A phenylalanine on a strand of the target offered the starting binder both a backbone to pair with and an aromatic ring to lean against. The target was a bacterial protein containing the C-terminal domain of the capsular polysaccharide assembling protein CapF, and the design was an 80-residue minibinder. Nothing here was measured: all structures and binding effects were computational predictions.

Target sequence: MSEVEFLDISGETREDPRGFVFFPWQEGVQEPQDLLRTFHLVSIAPGQVRGNHLHPGHRECLFPFHGAGVLIWETPTGEAQERLLTGKRTLVRIPPGIAHALKNPGPEILYVLAWRERAGDSSAPETVPHPLGGGD

Starting binder: MKKVTFFVVTVLDDENGRLGIAVFEKEVPEDATEEELDEIKEEKAEELREEGFTPLLMIEVVDKPDSDEEIEGEPVEVEQ

The predicted pose of the binder on its target:
Amino acid sequence: MSEVEFLDISGETREDPRGFVFFPWQEGVQEPQDLLRTFHLVSIAPGQVRGNHLHPGHRECLFPFHGAGVLIWETPTGEAQERLLTGKRTLVRIPPGIAHALKNPGPEILYVLAWRERAGDSSAPETVPHPLGGGD
Amino acid sequence: MKKVTFFVVTVLDDENGRLGIAVFEKEVPEDATEEELDEIKEEKAEELREEGFTPLLMIEVVDKPDSDEEIEGEPVEVEQ
């Protein structure tokens, strides 16, 4: 799959007054080491942009959970794309080699859980800078 | 008081071993120490174990509206 995917995971969530648990994977993860090693939170202040890179050997997964974001990416032919991500339970999956950045249009801070899953040649550089010029 | 959000990568203790992400929030005093936050994390880890999960990794986030950060997870300790 060479396209950015936007998956609605609302139906895979258990909630109670103390919090919630969700299962973004339908089956057990076969190689969790890269996921665990790369699991992190990104906070992006209003008006700021993060990313401007690609990952040749990994699929990157983004789960925005507070605030709004604009995902900016290039197709394999170099065409710029944008999509607004609003407070829905949407998992974003970015294929290996797809350059991307995430902008916070404001006014709240944007919180995103992020991790990477192995999906390509493990000998490639993990992260390659790729300026996208930011979203307008 | 400030709000702290915790994210826990966990494994459901069944024959399939599914990975999940537990999220919970806690309001704590503005001057809460790292030790006090660690106690909250340990308490939640035990709660998850009682519910049939094995917690692997946890991230804690204090709401900072003007910050631009990346926060890496910390492994959950397993005691014998």

That phenylalanine was target F22. Binder I21, on strand 2, paired with its backbone, while binder V23 paired with target F20. Binder strands 1 and 3 covered a hydrophobic surface around target F39 and L41, and strand 4 ran alongside target L41 and S43. Each trial introduced mutations into the best binder so far, called the template.

## Trial 1: E42K

E42K reversed a charge on binder helix 1, at a position with no lasting target contact. It was predicted to be tolerated, and the template was kept. The lysine found no steady partner either, which probably explained the indifference.

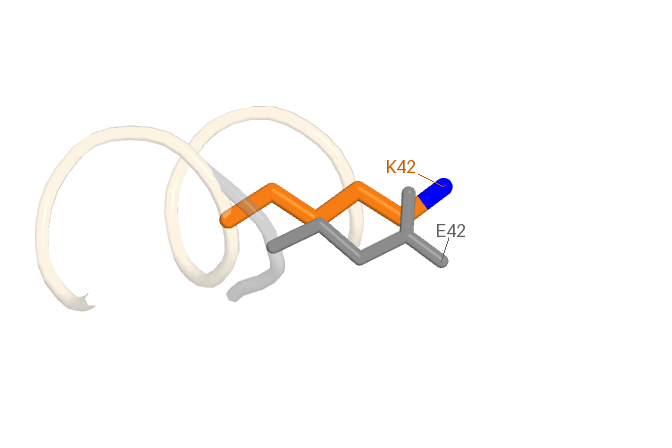
E42K, with the old side chain gray and the new one orange; target residues, blue in other close-ups, were too distant to draw. Dashes in these pictures mark polar contacts in a single prediction; some don't hold up in repeat predictions, and the text doesn't count them.

## Trial 2: E47R

Binder E47, also on helix 1, formed a salt bridge with target R18. E47R was predicted to be tolerated, though it was not adopted. The arginine placed its positive charge near target R18 without evident cost, suggesting that the bridge had contributed little.

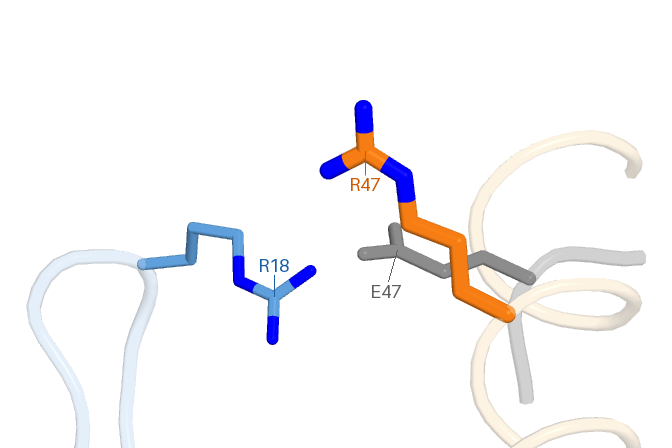
E47R beside target R18.

## Trial 3: I21V and G73D

I21V shortened a side chain nestled among target F22, W25, F39 and W115, while G73D replaced a strand 4 glycine that grazed target F39. The pair was predicted to be severely damaging. No reliable complex emerged, so a cavity among the aromatic rings and a charge beside a hydrophobic surface both remained possible causes.

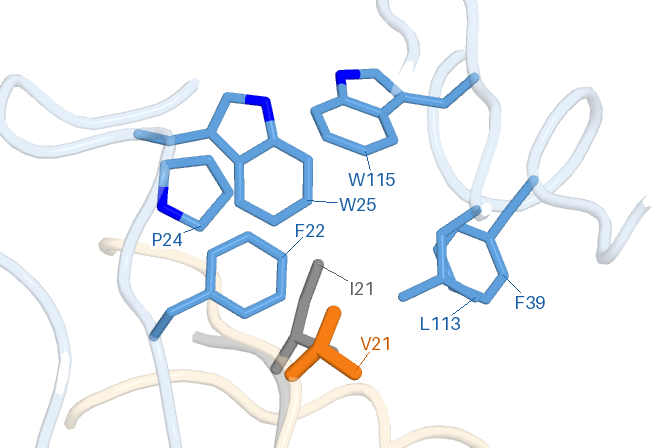
I21V among target F22, W25, F39 and W115.

## Trial 4: E25D and D63E

E25D altered a strand 2 residue that brushed target R18, and D63E lengthened a loop residue hydrogen-bonded to target Y111. Together they were predicted to be tolerated, leaving the template unchanged. Both new side chains only skimmed those partners. Backbone hydrogen bonds appeared from binder S67 and G73 to target S43 and F39, perhaps offsetting the lost bond.

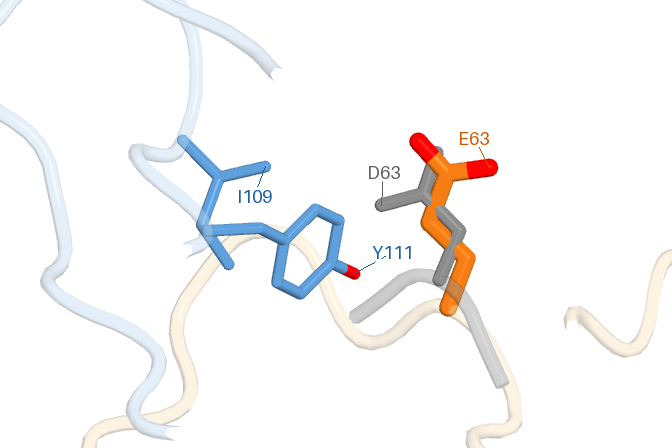
D63E near target I109 and Y111.

## Trial 5: F53I and D66I

F53I removed a strand 3 ring resting on target V21 and F23, and D66I changed a loop residue with no steady partner. This combination was predicted to be damaging. The binder could not be placed with confidence; losing the ring was a plausible cause, although neither mutation was tested alone.

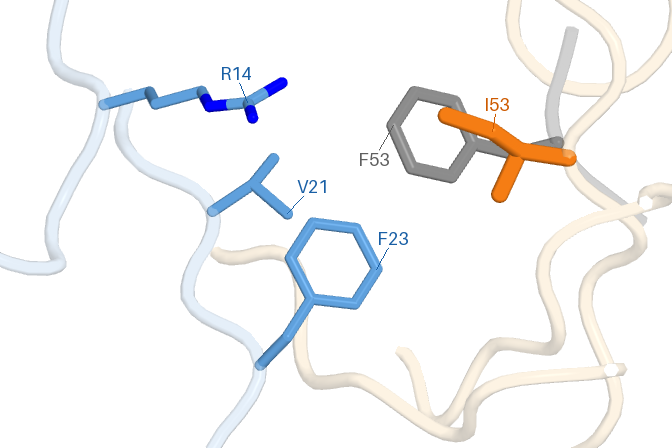
F53I with target R14, V21 and F23.

## Trial 6: L12K and V62K

Binder L12, on strand 1, lightly touched target R14 and F23, and binder V62, on strand 3, grazed target Y111. L12K with V62K was predicted to be damaging. With no dependable pose, contacts could not explain why, though either charge might have disturbed the binder's own packing.

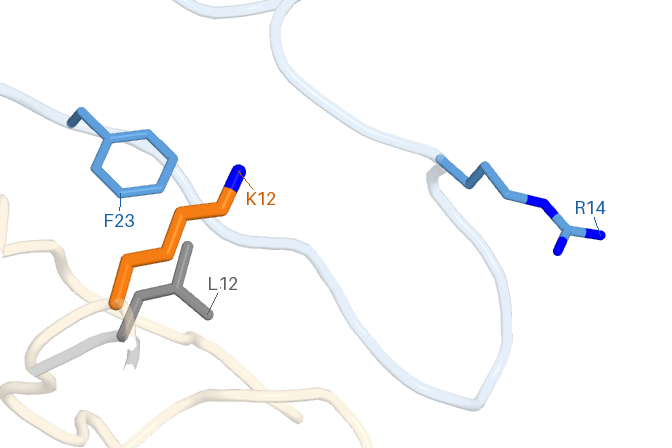
L12K near target R14 and F23.

## Trial 7: D63R, K64G and D66E

D63R, K64G and D66E changed the loop after strand 3. Binder D63 and K64 had hydrogen-bonded to target Y111, the latter through a backbone bond, while D66 had no regular contact. The set was predicted to be strongly advantageous and became the template.

Binder R63 hydrogen-bonded to target H66 and lay against both it and Y111, whereas binder G64 and E66 had no steady partners. Binder T5 and F7 gained target F65 and F63, respectively, although some contacts with target H40, S43 and R50 were lost. Arginine's long reach and flat end may have suited the two rings, and glycine may have eased the turn, but their contributions were not separated.

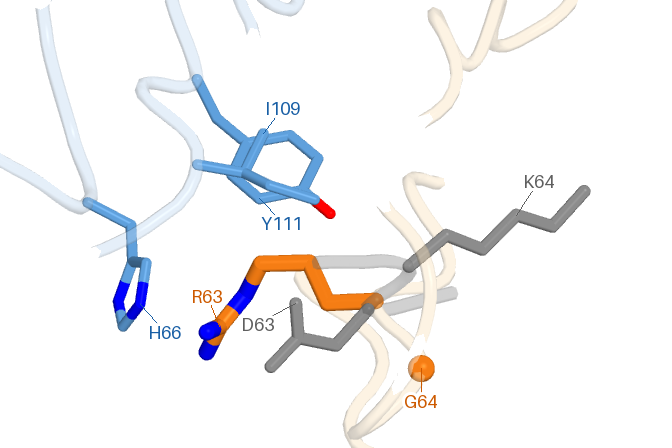
D63R and K64G with target H66, I109 and Y111.

## Trial 8: R18L

Binder R18 lay against target F23 from the loop before strand 2. R18L was predicted to be damaging. Leucine kept that contact, so the contacts left the result unexplained; arginine's charge or flexibility may have mattered.

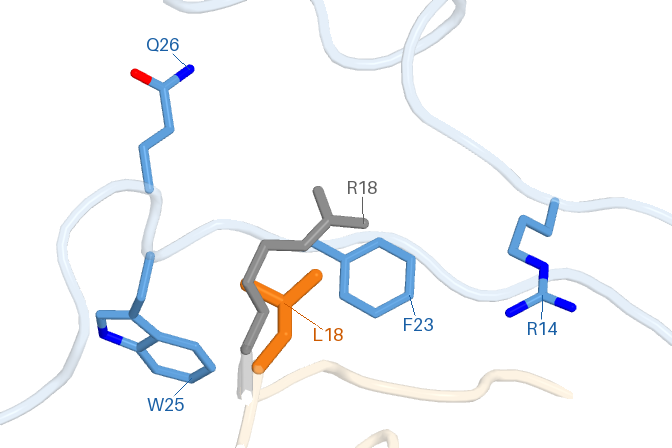
R18L near target R14, F23, W25 and Q26.

## Trial 9: F53L and I71L

F53L replaced the ring covering target V21 and F23, and I71L changed a strand 4 residue then touching target Y111. Jointly they were predicted to be highly damaging. Binder L53 retained only target F23, binder L71 met target L41, and strand 2 lost some packing. As in trial 5, an aliphatic side chain may have substituted poorly for the ring, but a second mutation again clouded the cause.

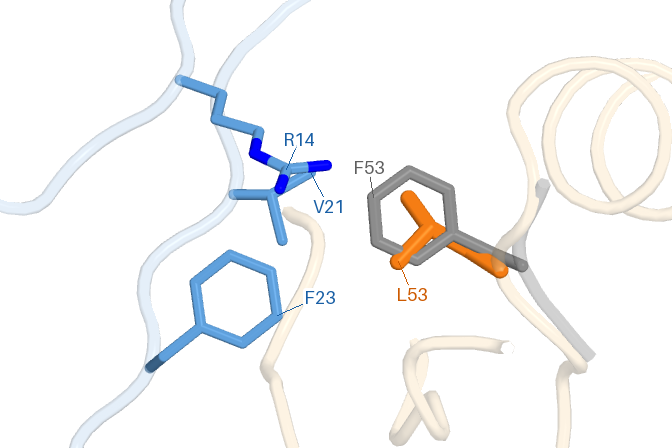
F53L with target R14, V21 and F23.

## Trial 10: G20W, L57N and E72K

Binder G20, on strand 2, skimmed target F22, F23 and P24; binder L57, on strand 3, sat against target L36 and F39; and binder E72, on strand 4, had no lasting partner. Combining G20W, L57N and E72K was predicted to be severely damaging. No trustworthy pose resulted, leaving added bulk and lost hydrophobic packing as suspects.

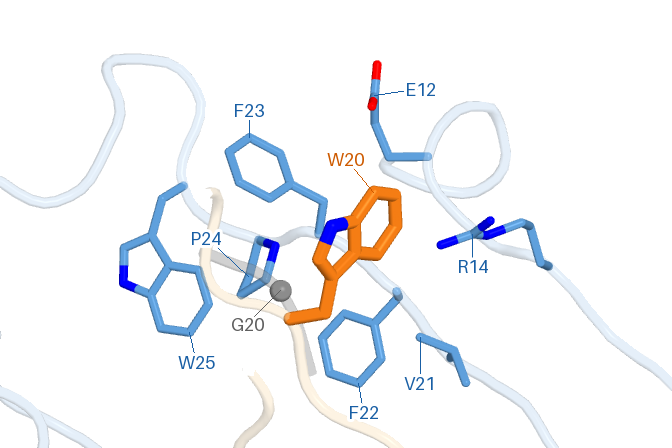
G20W amid target V21, F22, F23, P24 and W25.

## Trial 11: R18F

R18F put a ring in place of the binder arginine lying on target F23. It was predicted to be strongly damaging. The phenylalanine reached target F23, Q26 and E27, but binder F7 lost target F63 and binder L12 lost target F23. Taken with R18L, this suggested that hydrophobic contact could not replace what arginine supplied, possibly a positive charge near acidic target E27.

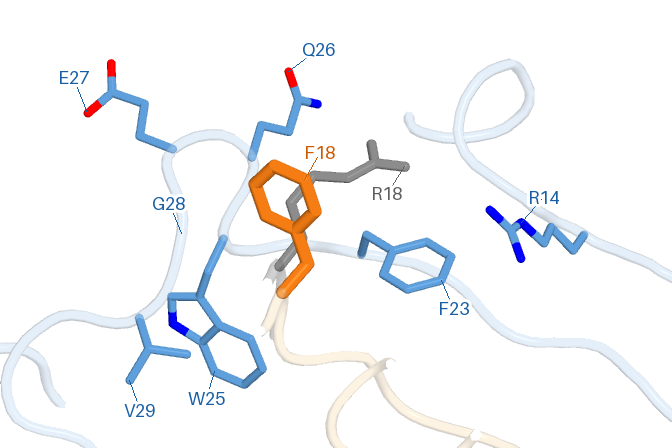
R18F near target F23, Q26 and E27.

## Trial 12: V61I and P65K

V61I enlarged a strand 3 residue touching target L41, F65 and Y111, while P65K replaced a loop proline without steady contacts. Predicted to be advantageous, both entered the template. Binder I61 rested on target L41 and Y111, and binder K65 brushed target S43, I109 and Y111. Binder G64 also gained a backbone hydrogen bond to target Y111. Fuller packing, a freer loop or both could have been responsible.

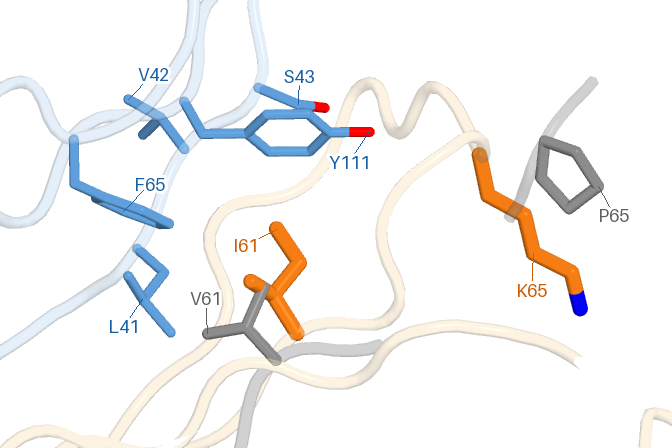
V61I and P65K with target L41, S43, F65 and Y111.

## Trial 13: A32I

Binder A32, in the loop before helix 1, made no persistent target contact. A32I was predicted to be advantageous and was carried forward. The isoleucine made none either, though binder R18 gained target E27 and binder L19 lost target V29. Any benefit was presumably indirect.

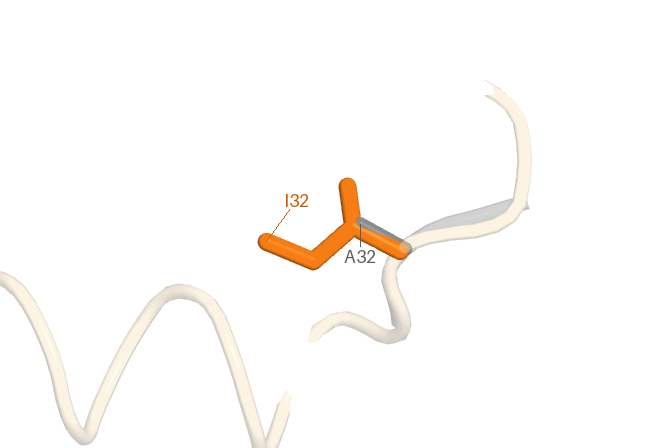
A32I, with no target residue near enough to draw.

## Trial 14: L19I

L19I moved the branch point of a strand 2 side chain that leaned on target W25. The mutation was predicted to be damaging. Isoleucine kept that partner and added target V29 and L35, while binder R18 lost target E27. The new shape may have shifted the adjacent loop, outweighing the extra contacts.

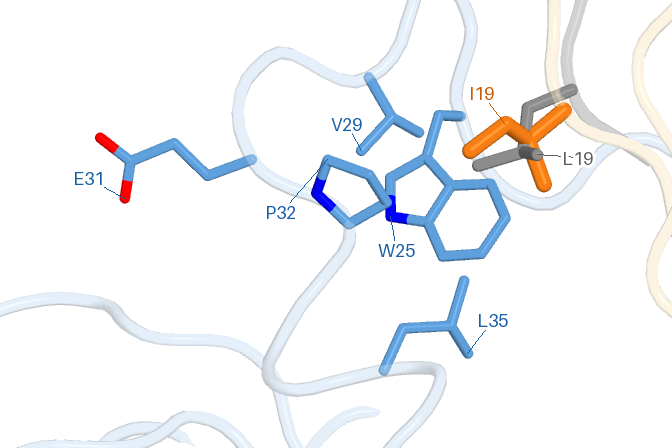
L19I beside target W25, V29 and L35.

## Trial 15: A22M

Binder A22, on strand 2, only grazed target F20 and V21. Enlarging it through A22M was predicted to be damaging. Methionine settled on target V21, while binder F53 lost both target V21 and F23, suggesting that the longer side chain displaced a useful neighbour.

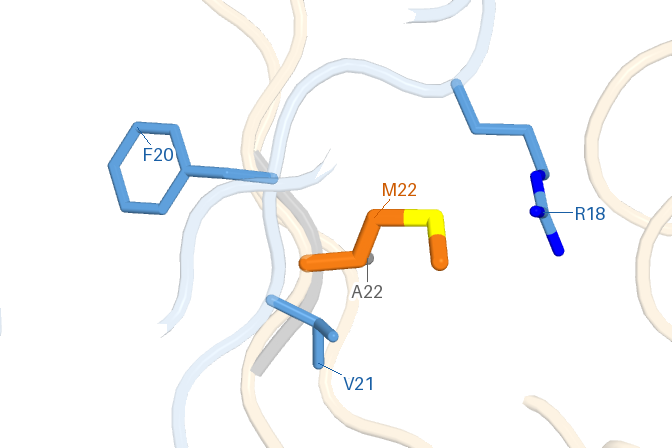
A22M with target R18, F20 and V21.

## Trial 16: E69Q

E69Q neutralized a strand 4 residue in light contact with target L41, V42 and S43. This was predicted to be damaging. Glutamine gained backbone hydrogen bonding with target S43, while binder R18 lost target E27. These mixed changes offered no clear explanation.

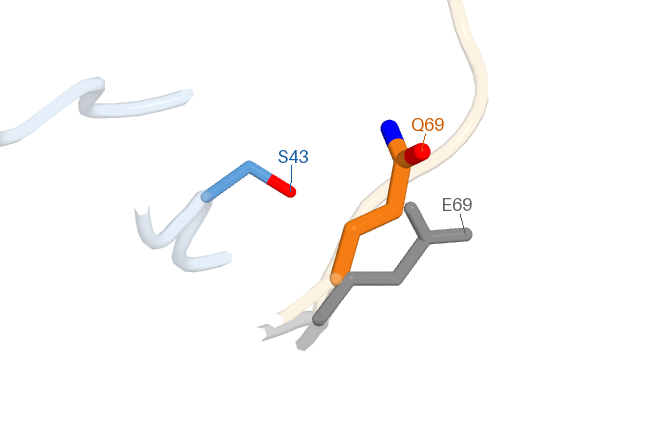
E69Q beside target S43.

## Trial 17: G20W

G20W, now alone, replaced the glycine skimming target F22 through W25. It was predicted to be severely damaging. Tryptophan pressed against target V21, F22 and F23, but binder T5, F7 and R18 lost target F65, F63 and E27, respectively. Its bulk probably nudged the binder out of position.

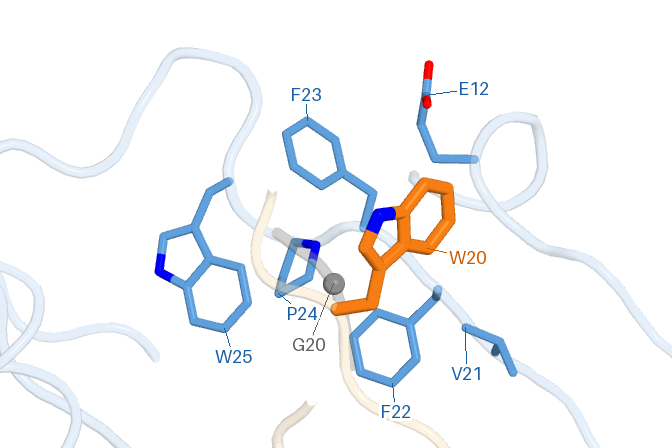
G20W with target V21, F22, F23, P24 and W25.

## Trial 18: E42K and E69Q

E42K, at a position without steady contacts, was combined with E69Q, where glutamate brushed target L41, V42 and S43. The pair was predicted to be damaging. Binder K42 remained unengaged, and Q69 just reached target S43. Trials 1 and 16 pointed to E69Q as the likelier cause.

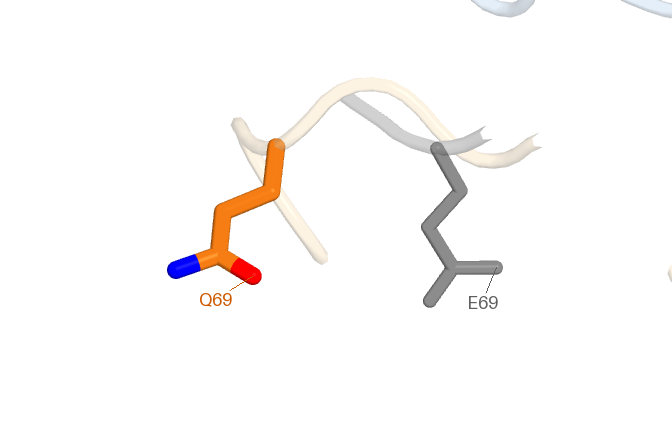
E69Q, with the old binder laid onto the new pose and no target residue close enough to draw.

## Trial 19: L57N

L57N alone made the side chain on target L36 and F39 polar. It was predicted to be highly damaging. Asparagine kept only a glancing contact with target L36, and strand 1 rearranged its contacts, with binder F7 losing target F39 and L41. An amide was probably a poor match for this oily patch.

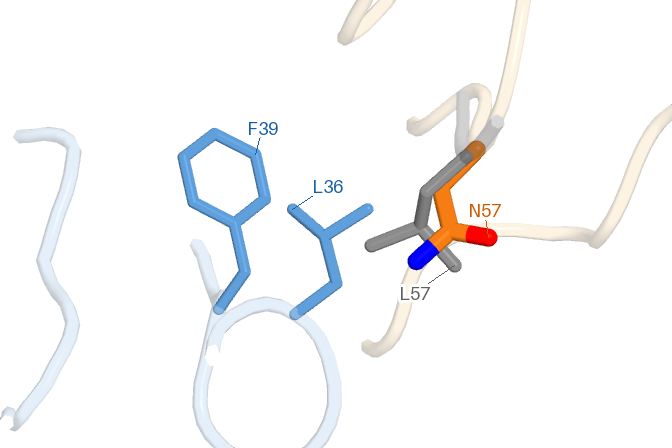
L57N beside target L36 and F39.

## What the predictions favored

The best design came from trial 13 and carried A32I, V61I, D63R, K64G, P65K and D66E. Together these were predicted to be strongly advantageous over the start, with a confidently modelled interface.

Final binder: MKKVTFFVVTVLDDENGRLGIAVFEKEVPEDITEEELDEIKEEKAEELREEGFTPLLMIEIVRGKESDEEIEGEPVEVEQ

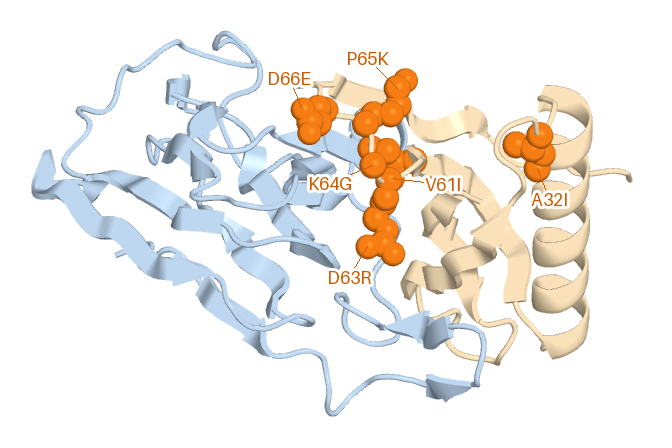
The final complex, with the target pale blue, the binder pale orange and side chains differing from the start as orange spheres.

The predictions favored backbone pairing around a hydrophobic centre. Binder I21, V23 and I71 paired with target F22, F20 and L41, while binder F7, V9, I21, L57 and I59 gathered around target F39. Leucine was strongly preferred to asparagine at binder position 57; support for isoleucine at 21 and an aromatic ring at 53 came only from combined mutations. Near target H66 and Y111, the favored arrangement included binder I61, R63, G64 and K65, none tested alone. Isoleucine was preferred at binder position 32, apparently indirectly.

The predictions also favored keeping binder positions 20 and 22 small, with arginine at 18, leucine at 19 and glutamate at 69, whereas charge reversal was tolerated at 42 and 47. The main things to avoid were polarity against target L36 and F39, hydrophobic replacements for binder R18, and extra bulk along strand 2, even where it added contacts.